# Side chains at the interface of a minibinder and a hemerythrin-like protein

The target was a hemerythrin-like domain-containing protein from Nocardioides.

Target sequence: MTHSMAPLEGVPTVSTGEELSELLRTQHVELRKMLCRLPLLHHAAREDVFLVTRRLLAVHLQLESVLLLPRLGTMPEHFRFDREVEAAEAQGMESIDFDAAQARVGVAFLRHVGLEEALPLTGPLTERERDVVAEALRLWDGSGDVYLGGTWVEMVAAVTEQLADEG

Starting minibinder: SKDERIIKLLEGFAPSDASLVEIIGESDAKKYSPEEVKRKAEELKKAIVSGDYERALEIIKEHMPELYEFLADILKQ

Here is the predicted structure of the unmutated complex.
Amino acid sequence: MTHSMAPLEGVPTVSTGEELSELLRTQHVELRKMLCRLPLLHHAAREDVFLVTRRLLAVHLQLESVLLLPRLGTMPEHFRFDREVEAAEAQGMESIDFDAAQARVGVAFLRHVGLEEALPLTGPLTERERDVVAEALRLWDGSGDVYLGGTWVEMVAAVTEQLADEG
Amino acid sequence: SKDERIIKLLEGFAPSDASLVEIIGESDAKKYSPEEVKRKAEELKKAIVSGDYERALEIIKEHMPELYEFLADILKQ
Repeated sequence: MTHSMAPLEGVPTVSTGEELSELLRTQHVELRKMLCRLPLLHHAAREDVFLVTRRLLAVHLQLESVLLLPRLGTMPEHFRFDREVEAAEAQGMESIDFDAAQARVGVAFLRHVGLEEALPLTGPLTERERDVVAEALRLWDGSGDVYLGGTWVEMVAAVTEQLADEG
Repeated sequence: SKDERIIKLLEGFAPSDASLVEIIGESDAKKYSPEEVKRKAEELKKAIVSGDYERALEIIKEHMPELYEFLADILKQ
């Protein structure tokens, strides 16, 4: 059984920093929609949507960690965002504590987007960078093993390994 | 009104004092002491309970701008 996916629409082949920036902005739009959808769902429907959202977040954030951190330096807001997702997953979907944690995830995500989209990305991508983007798009679309169970930390580690692994 | 709807979303999605303190504290940690953050969170809660939406929005927009934006985005769905 596959979880519902949020496919990326209209994304061209990515070969430059400018095109990478456009891809990331597209992912931000889709993730923002998912995060804003969660609080409106009945608690019985939240788990599936949260698991899909968490998977997409992991792919997105690890793509940024692999490609942006070397180009732009430290991105400390990632660890704060990671903490908020872990806090949300620790709650039950029916809990008022989940609602509060979910709001903090949304706040952390919007702050992350605002800081990141202000940073310039230019120039051609290397062959390795293009391979990382291609793998991230596969994982985003659900074509790989990105839906492994477990905690947020386990999922992030698995995604990081897949993006950093060079055959 | 949109502003009134934002306050109602806040009541439903981030109601606890602890959550408000954390959000304000993480946004304003270098500007305000922990005591000031707690005072602002209590002031926000009081404004919400009393229906003083103008005051509540002032606090949200000043100290929790990303929360305001997130709540407004929910309303666009």

All structures here were computed, and each effect described reflects a model's assessment of the interface rather than a measurement.

## Helix 1 and the surface around target A100

The first mutant combined F13→L and P15→H in the binder's helix 1. F13 had rested against target P39 and D99, while P15 had no lasting contact. The mutant scored above the starting design and became the parent sequence. L13 lay against target A100 and A103, and H15 met target I96 and hydrogen-bonded to D97. Either a better fit of leucine or the new histidine contacts could explain the gain.

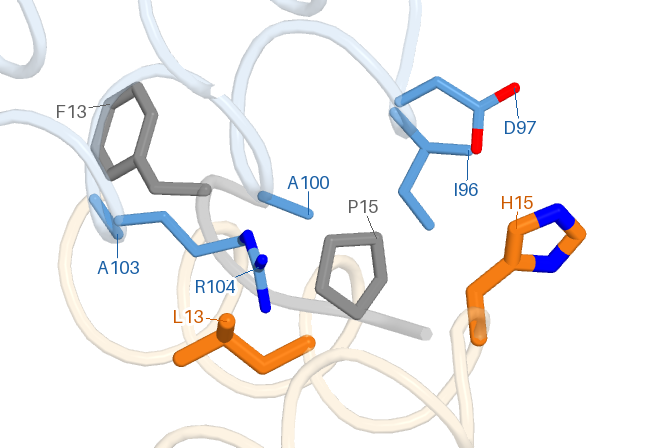
F13→L and P15→H near target I96, D97, A100 and A103, with the old binder overlaid on the new pose (old side chains gray, new ones orange, target residues blue). Here and below, any dashes link polar atoms that lie close in one sampled model; only those that persist from model to model count as bonds in the text.

L13→Y replaced the leucine beside target A100 and A103. Predicted binding was weaker, so leucine stayed. Tyrosine only grazed those alanines and target R104, and binder E22 lost a salt bridge to target R83. A large, rigid ring probably fitted this surface less well.

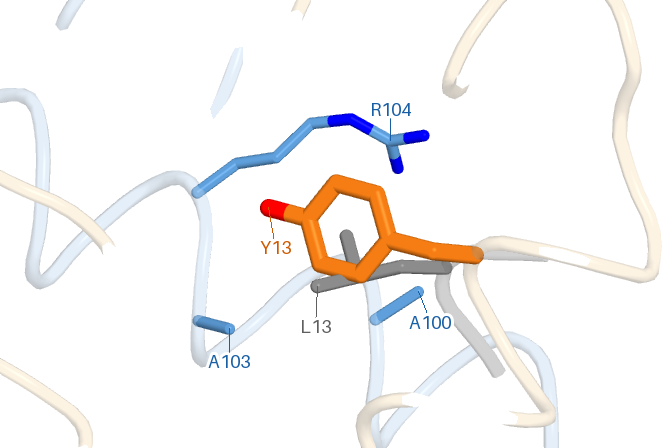
L13→Y beside target A100, A103 and R104.

## Helices 1 and 5 around target C36 and P39

In helix 5, D73→L replaced an aspartate that formed a salt bridge with target R32 and touched C36. This mutant was predicted to bind more tightly and was carried forward. Leucine contacted target R32, C36 and L110, although binder E69 also lost its bridge to R32. Arginine has a hydrocarbon stem, and covering nonpolar surface here apparently mattered more than pairing exposed charges.

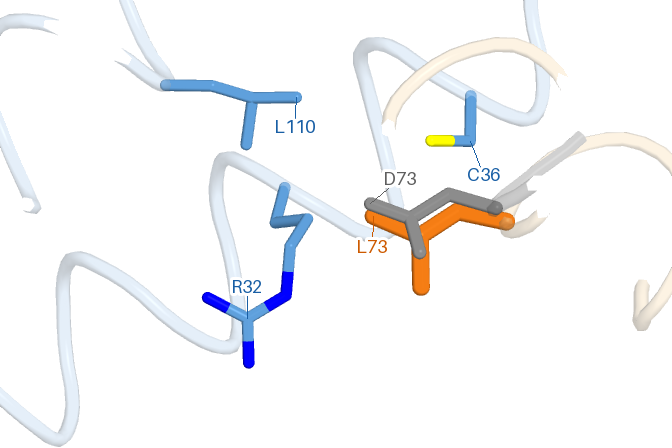
D73→L among target R32, C36 and L110.

L9→E changed a helix 1 leucine that lay against target P39 and A103. The result was a large predicted loss, and the parent sequence was retained. The model could not place the mutant reliably. A likely reason was the cost of stripping water from a carboxylate to press it against nonpolar residues.

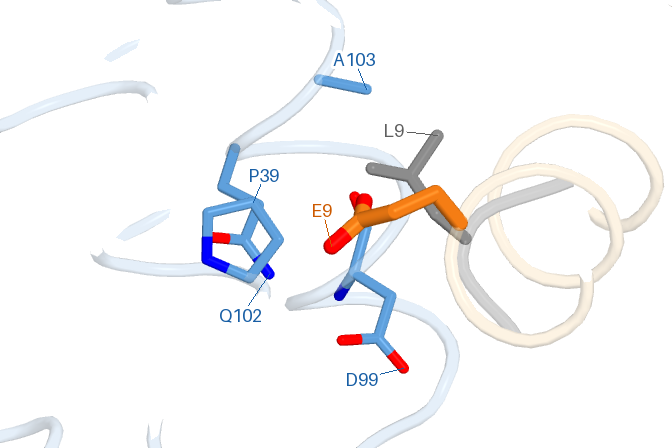
L9→E near target P39 and A103, with the mutant overlaid on the earlier pose.

E26→F and I74→V came together. In helix 2, E26 had formed a salt bridge with target R80, while I74 in helix 5 had covered target C36, P39 and L40. The mutant scored far below the parent sequence and was dropped. Its position on the target was uncertain, and this comparison alone could not separate the lost charge from the shortened hydrophobic side chain.

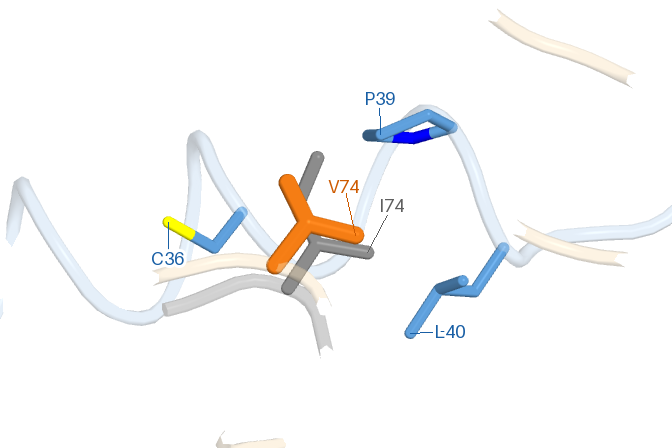
I74→V beside target C36, P39 and L40.

Another mutant paired L9→I with G12→A. L9 had touched target P39 and A103, and G12 had only brushed I96 and A100. It was expected to be a stronger binder, and both replacements entered the parent sequence. I9 kept the P39 contact, while A12 nestled against target I96, D99 and A100. Alanine's methyl group may have filled a gap, and alanine favors a helix more than glycine does, but its contribution was not isolated.

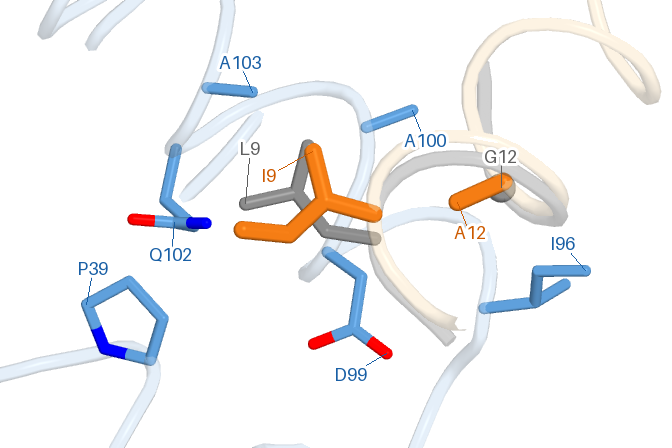
L9→I and G12→A near target P39, I96, D99 and A100.

R5→M was combined with F70→V. R5 had hydrogen-bonded to the backbone of target P39 and touched L40, close to the like-charged R46. F70 had spanned target L35, C36, A103, G106 and L110. Predicted binding was much weaker, and neither replacement was kept. M5 lay against target P39 and L40, while V70 reached only G106, V107 and L110. Valine was plausibly too short to bridge the patch as the ring had, although the two effects were mixed.

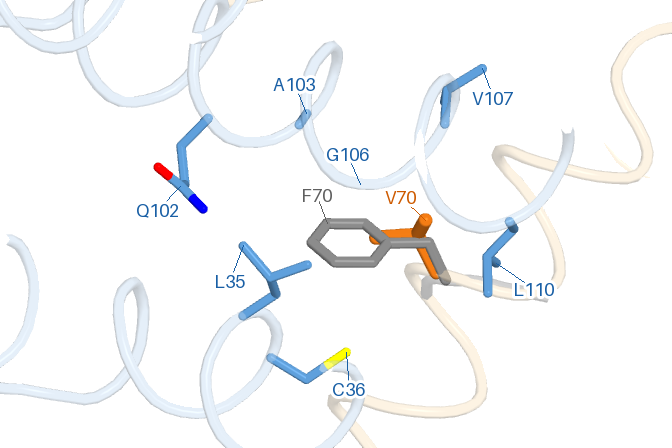
F70→V among target L35, C36, A103, G106, V107 and L110.

## Helix 2, the target's arginines and neighboring sites

E26→F was then made alone, replacing a glutamate that now paired with target R80 and R83. Predicted binding was essentially unchanged, and E26 stayed. The ring leaned against target R80 and R111, perhaps compensating for the lost salt bridges. This pointed to I74→V as the likelier cause of the earlier loss, although the parent sequence had changed since then.

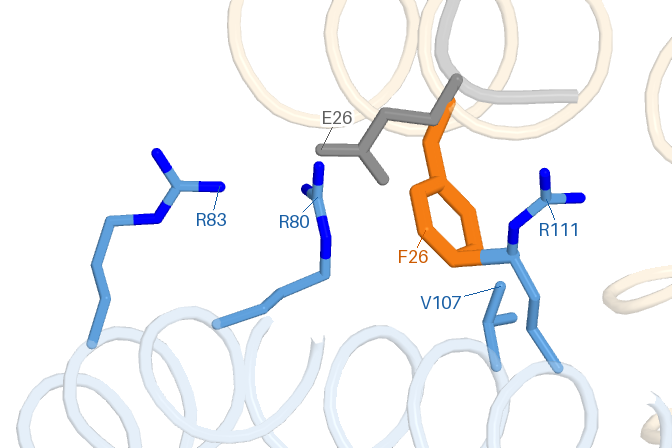
E26→F near target R80, R83 and R111.

L73→M altered the contact with target R32, C36 and L110. The mutant scored level with the parent sequence, which kept its leucine. Methionine touched the same residues, though binder E66 lost its salt bridge to target R111. The site seemed to accept either nonpolar chain.

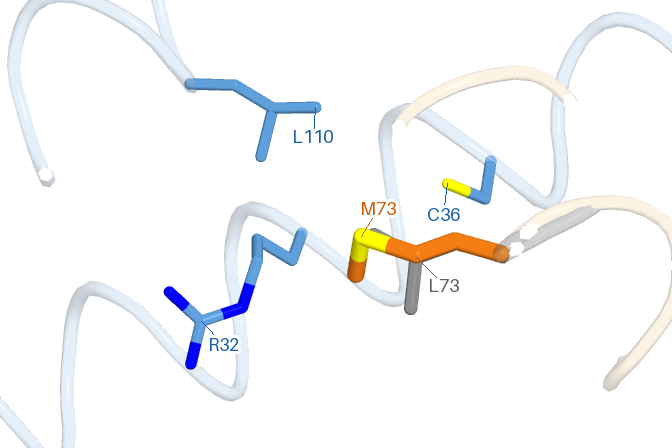
L73→M among target R32, C36 and L110.

A12→R was paired with E22→R. A12 had sat against target I96, D99 and A100, and E22 had bridged to target R83 near the like-charged E84. A large predicted loss followed, and the pair was discarded. R12 formed a salt bridge with target D99 but left I96 and A100 and approached R46. R22 paired with target E84 but lay near R83 and R104. Repulsion from these arginines and the lost close fit at position 12 may have outweighed the new bridges.

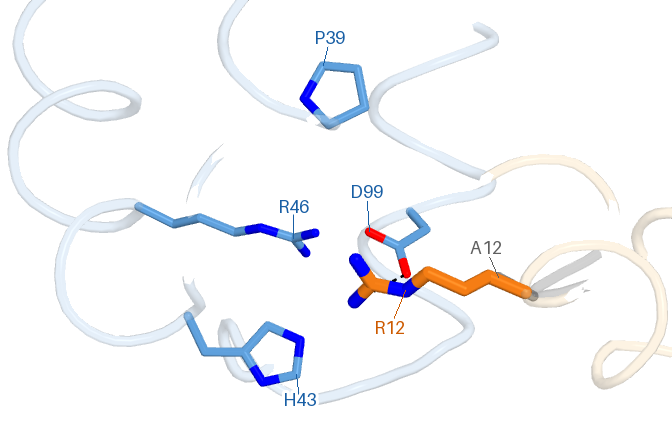
A12→R near target R46 and D99, with the old binder overlaid on the new pose.

E26→L and E69→R replaced the glutamate bridging to target R80 and R83 and another that touched target L110. This mutant was predicted to bind far more weakly and was set aside. No dependable pose emerged. Since position 26 had tolerated phenylalanine, repulsion between R69 and target R32 was a possible cause, though leucine at 26 could not be excluded.

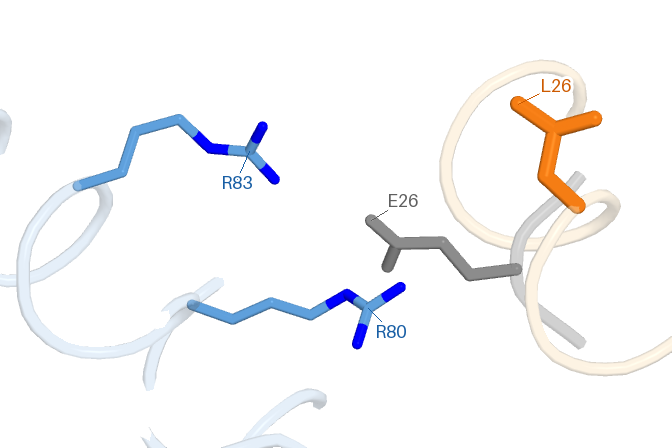
E26→L near target R80 and R83, with the mutant overlaid on the earlier pose.

I9→K and E26→D changed the contacts with target P39 and with R80 and R83, respectively. The mutant was expected to be a much weaker binder, so the parent sequence stood. Its placement was again unreliable. Together with L9→E, this suggested that position 9 tolerated neither charge, although the shorter reach of D26 might also have contributed.

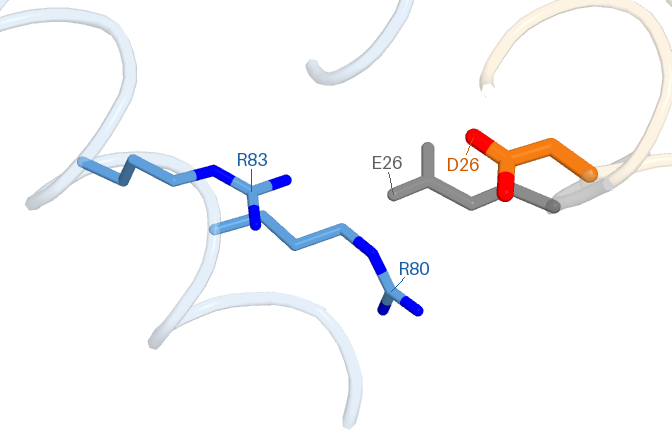
E26→D near target R80 and R83, with the mutant overlaid on the earlier pose.

## The binder's N-terminal region and loops

R5→M returned, this time with A18→G. R5 had contacted target P39 and L40 near R46, while A18 lay in a loop without steady target contact. The outcome was a predicted gain, and both replacements were carried forward. M5 touched target L40, G18 stayed clear of the target, and binder S16 gained a hydrogen bond to target R104. Relief of repulsion from R46 or an adjustment of the loop could have been responsible. The result also implicated F70→V in the earlier loss.

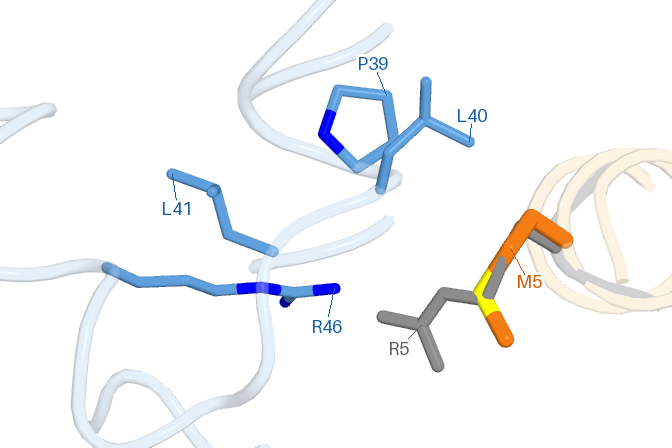
R5→M near target P39, L40 and R46.

E22→K accompanied D28→G. E22 had paired with target R83 beside E84, and loop residue D28 had no persistent contact. The mutant scored about the same as the parent sequence and was not adopted. K22 bridged to target E84 but approached R104, binder I23 gained contact with target V107, and G28 remained off the interface. On this mixed surface, reversing the charge probably exchanged one attraction and repulsion for another.

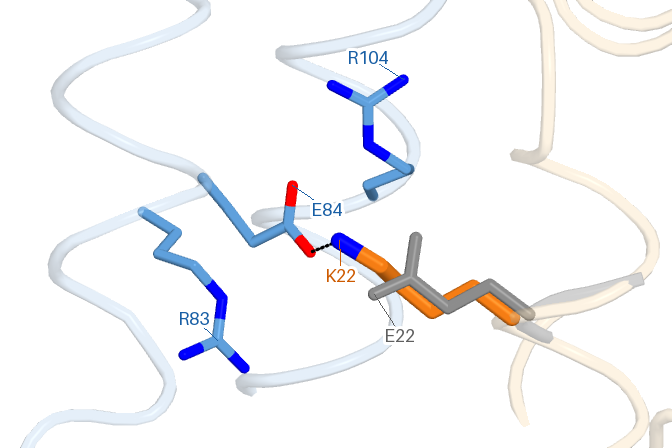
E22→K among target R83, E84 and R104.

## Helix 5 and the surface around target G106

E66→I was combined with F70→D. E66 had touched target L110 and bridged to R111, while F70 had covered C36, A103, G106 and L110. Predicted binding fell sharply, and both replacements were rejected. The model found no convincing arrangement for the complex. A carboxylate on this nonpolar patch was probably costly, and losing the salt bridge may have added to the cost.

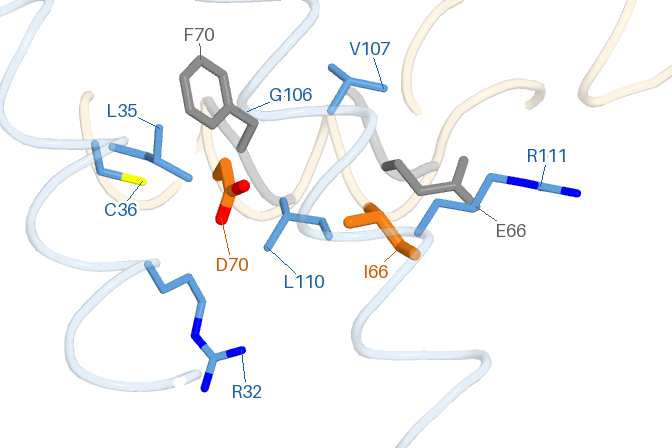
F70→D and E66→I near target C36, G106, L110 and R111, with the mutant overlaid on the earlier pose.

L13→Y was paired with L67→Q, replacing leucines that touched target A100 and V107, respectively. The mutant scored far below the parent sequence, which was kept. Y13 merely skimmed target A103 and R104, and the hydrogen bond from binder S16 to R104 disappeared. Q67 still touched V107. Tyrosine alone had caused a smaller loss in an earlier background, so a polar amide against valine may have added a penalty.

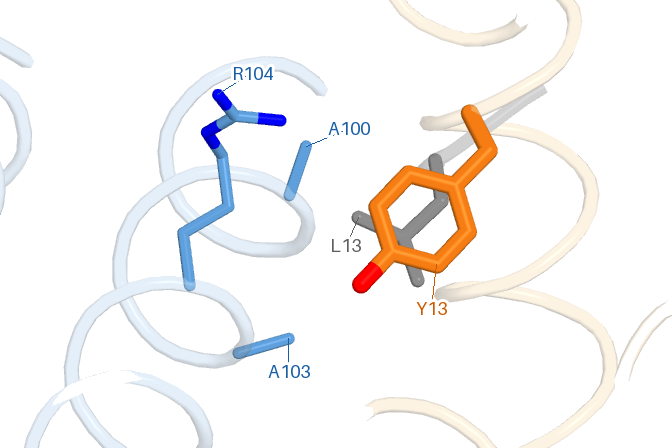
L13→Y beside target A100, A103 and R104.

F70→M and L73→Y changed the ring over target C36, A103, G106 and L110 and the leucine against R32, C36 and L110. This mutant was predicted to bind more weakly and was not kept. M70 retained the ring's other contacts, and Y73 lay against target R32, K33 and C36, but neither reached L110. Binder I74 also lost target P39. Poorer hydrophobic coverage was the likely reason, with neither replacement isolated.

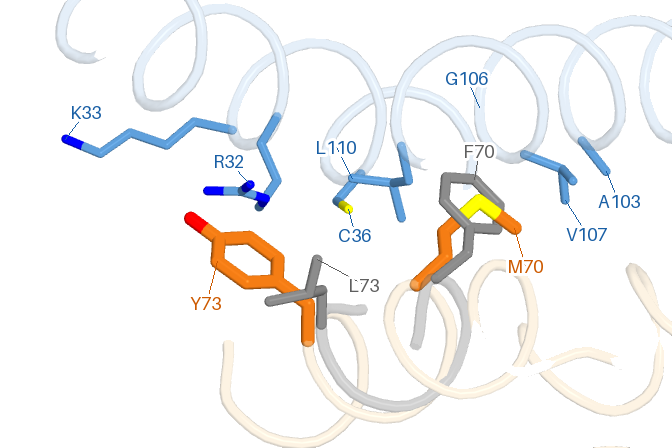
F70→M and L73→Y near target R32, K33, C36, A103, G106 and L110.

D28→E came with F70→I. D28 had made no steady contact, whereas F70 had stretched from target C36 to A103, G106 and L110. Predicted binding was far weaker, leaving the parent sequence in place. E28 stayed off the interface, while I70 touched target G106, V107 and L110 but missed C36 and A103. Binder L73 also lost L110. As with valine, a branched chain apparently could not substitute for the broad ring.

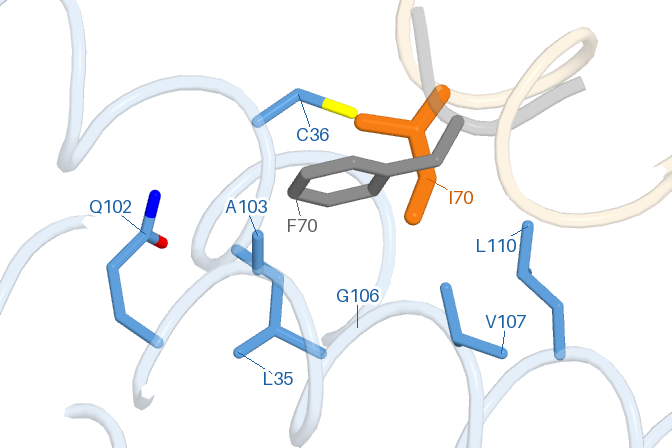
F70→I among target C36, A103, G106, V107 and L110.

## The interface as a whole

The best design carried R5→M, L9→I, G12→A, F13→L, P15→H, A18→G and D73→L. It scored far above the starting design, with a confidently predicted interface.

Final minibinder: SKDEMIIKILEALAHSDGSLVEIIGESDAKKYSPEEVKRKAEELKKAIVSGDYERALEIIKEHMPELYEFLALILKQ

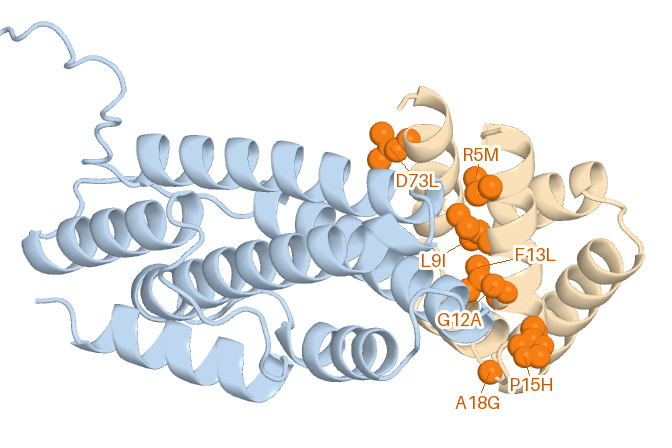
The final complex, with the target pale blue, the binder pale orange and side chains differing from the start shown as orange spheres.

The predictions favored a largely hydrophobic contact built from binder helices 1 and 5. On helix 5, they favored phenylalanine at 70 over target C36, A103, G106 and L110, and leucine or methionine at 73. Every mutant lacking F70 scored lower, though each carried a second replacement. More tentatively, they supported keeping L67 against target V107 and I74 against C36, P39 and L40.

On helix 1, the favored set was methionine at 5, leucine or isoleucine at 9, alanine at 12, leucine at 13 and histidine at 15. These covered target L40, P39, I96 and A100, although the gains came from paired replacements. Peripheral charges were more negotiable, since K22 and F26 each appeared in a mutant with no predicted loss.

The predictions argued against charge at binder position 9, tyrosine at 13, and small, branched or charged residues at 70. With less certainty, they also disfavored shortening I74 and placing arginine at 12, 22 or 69, near the target's own arginines.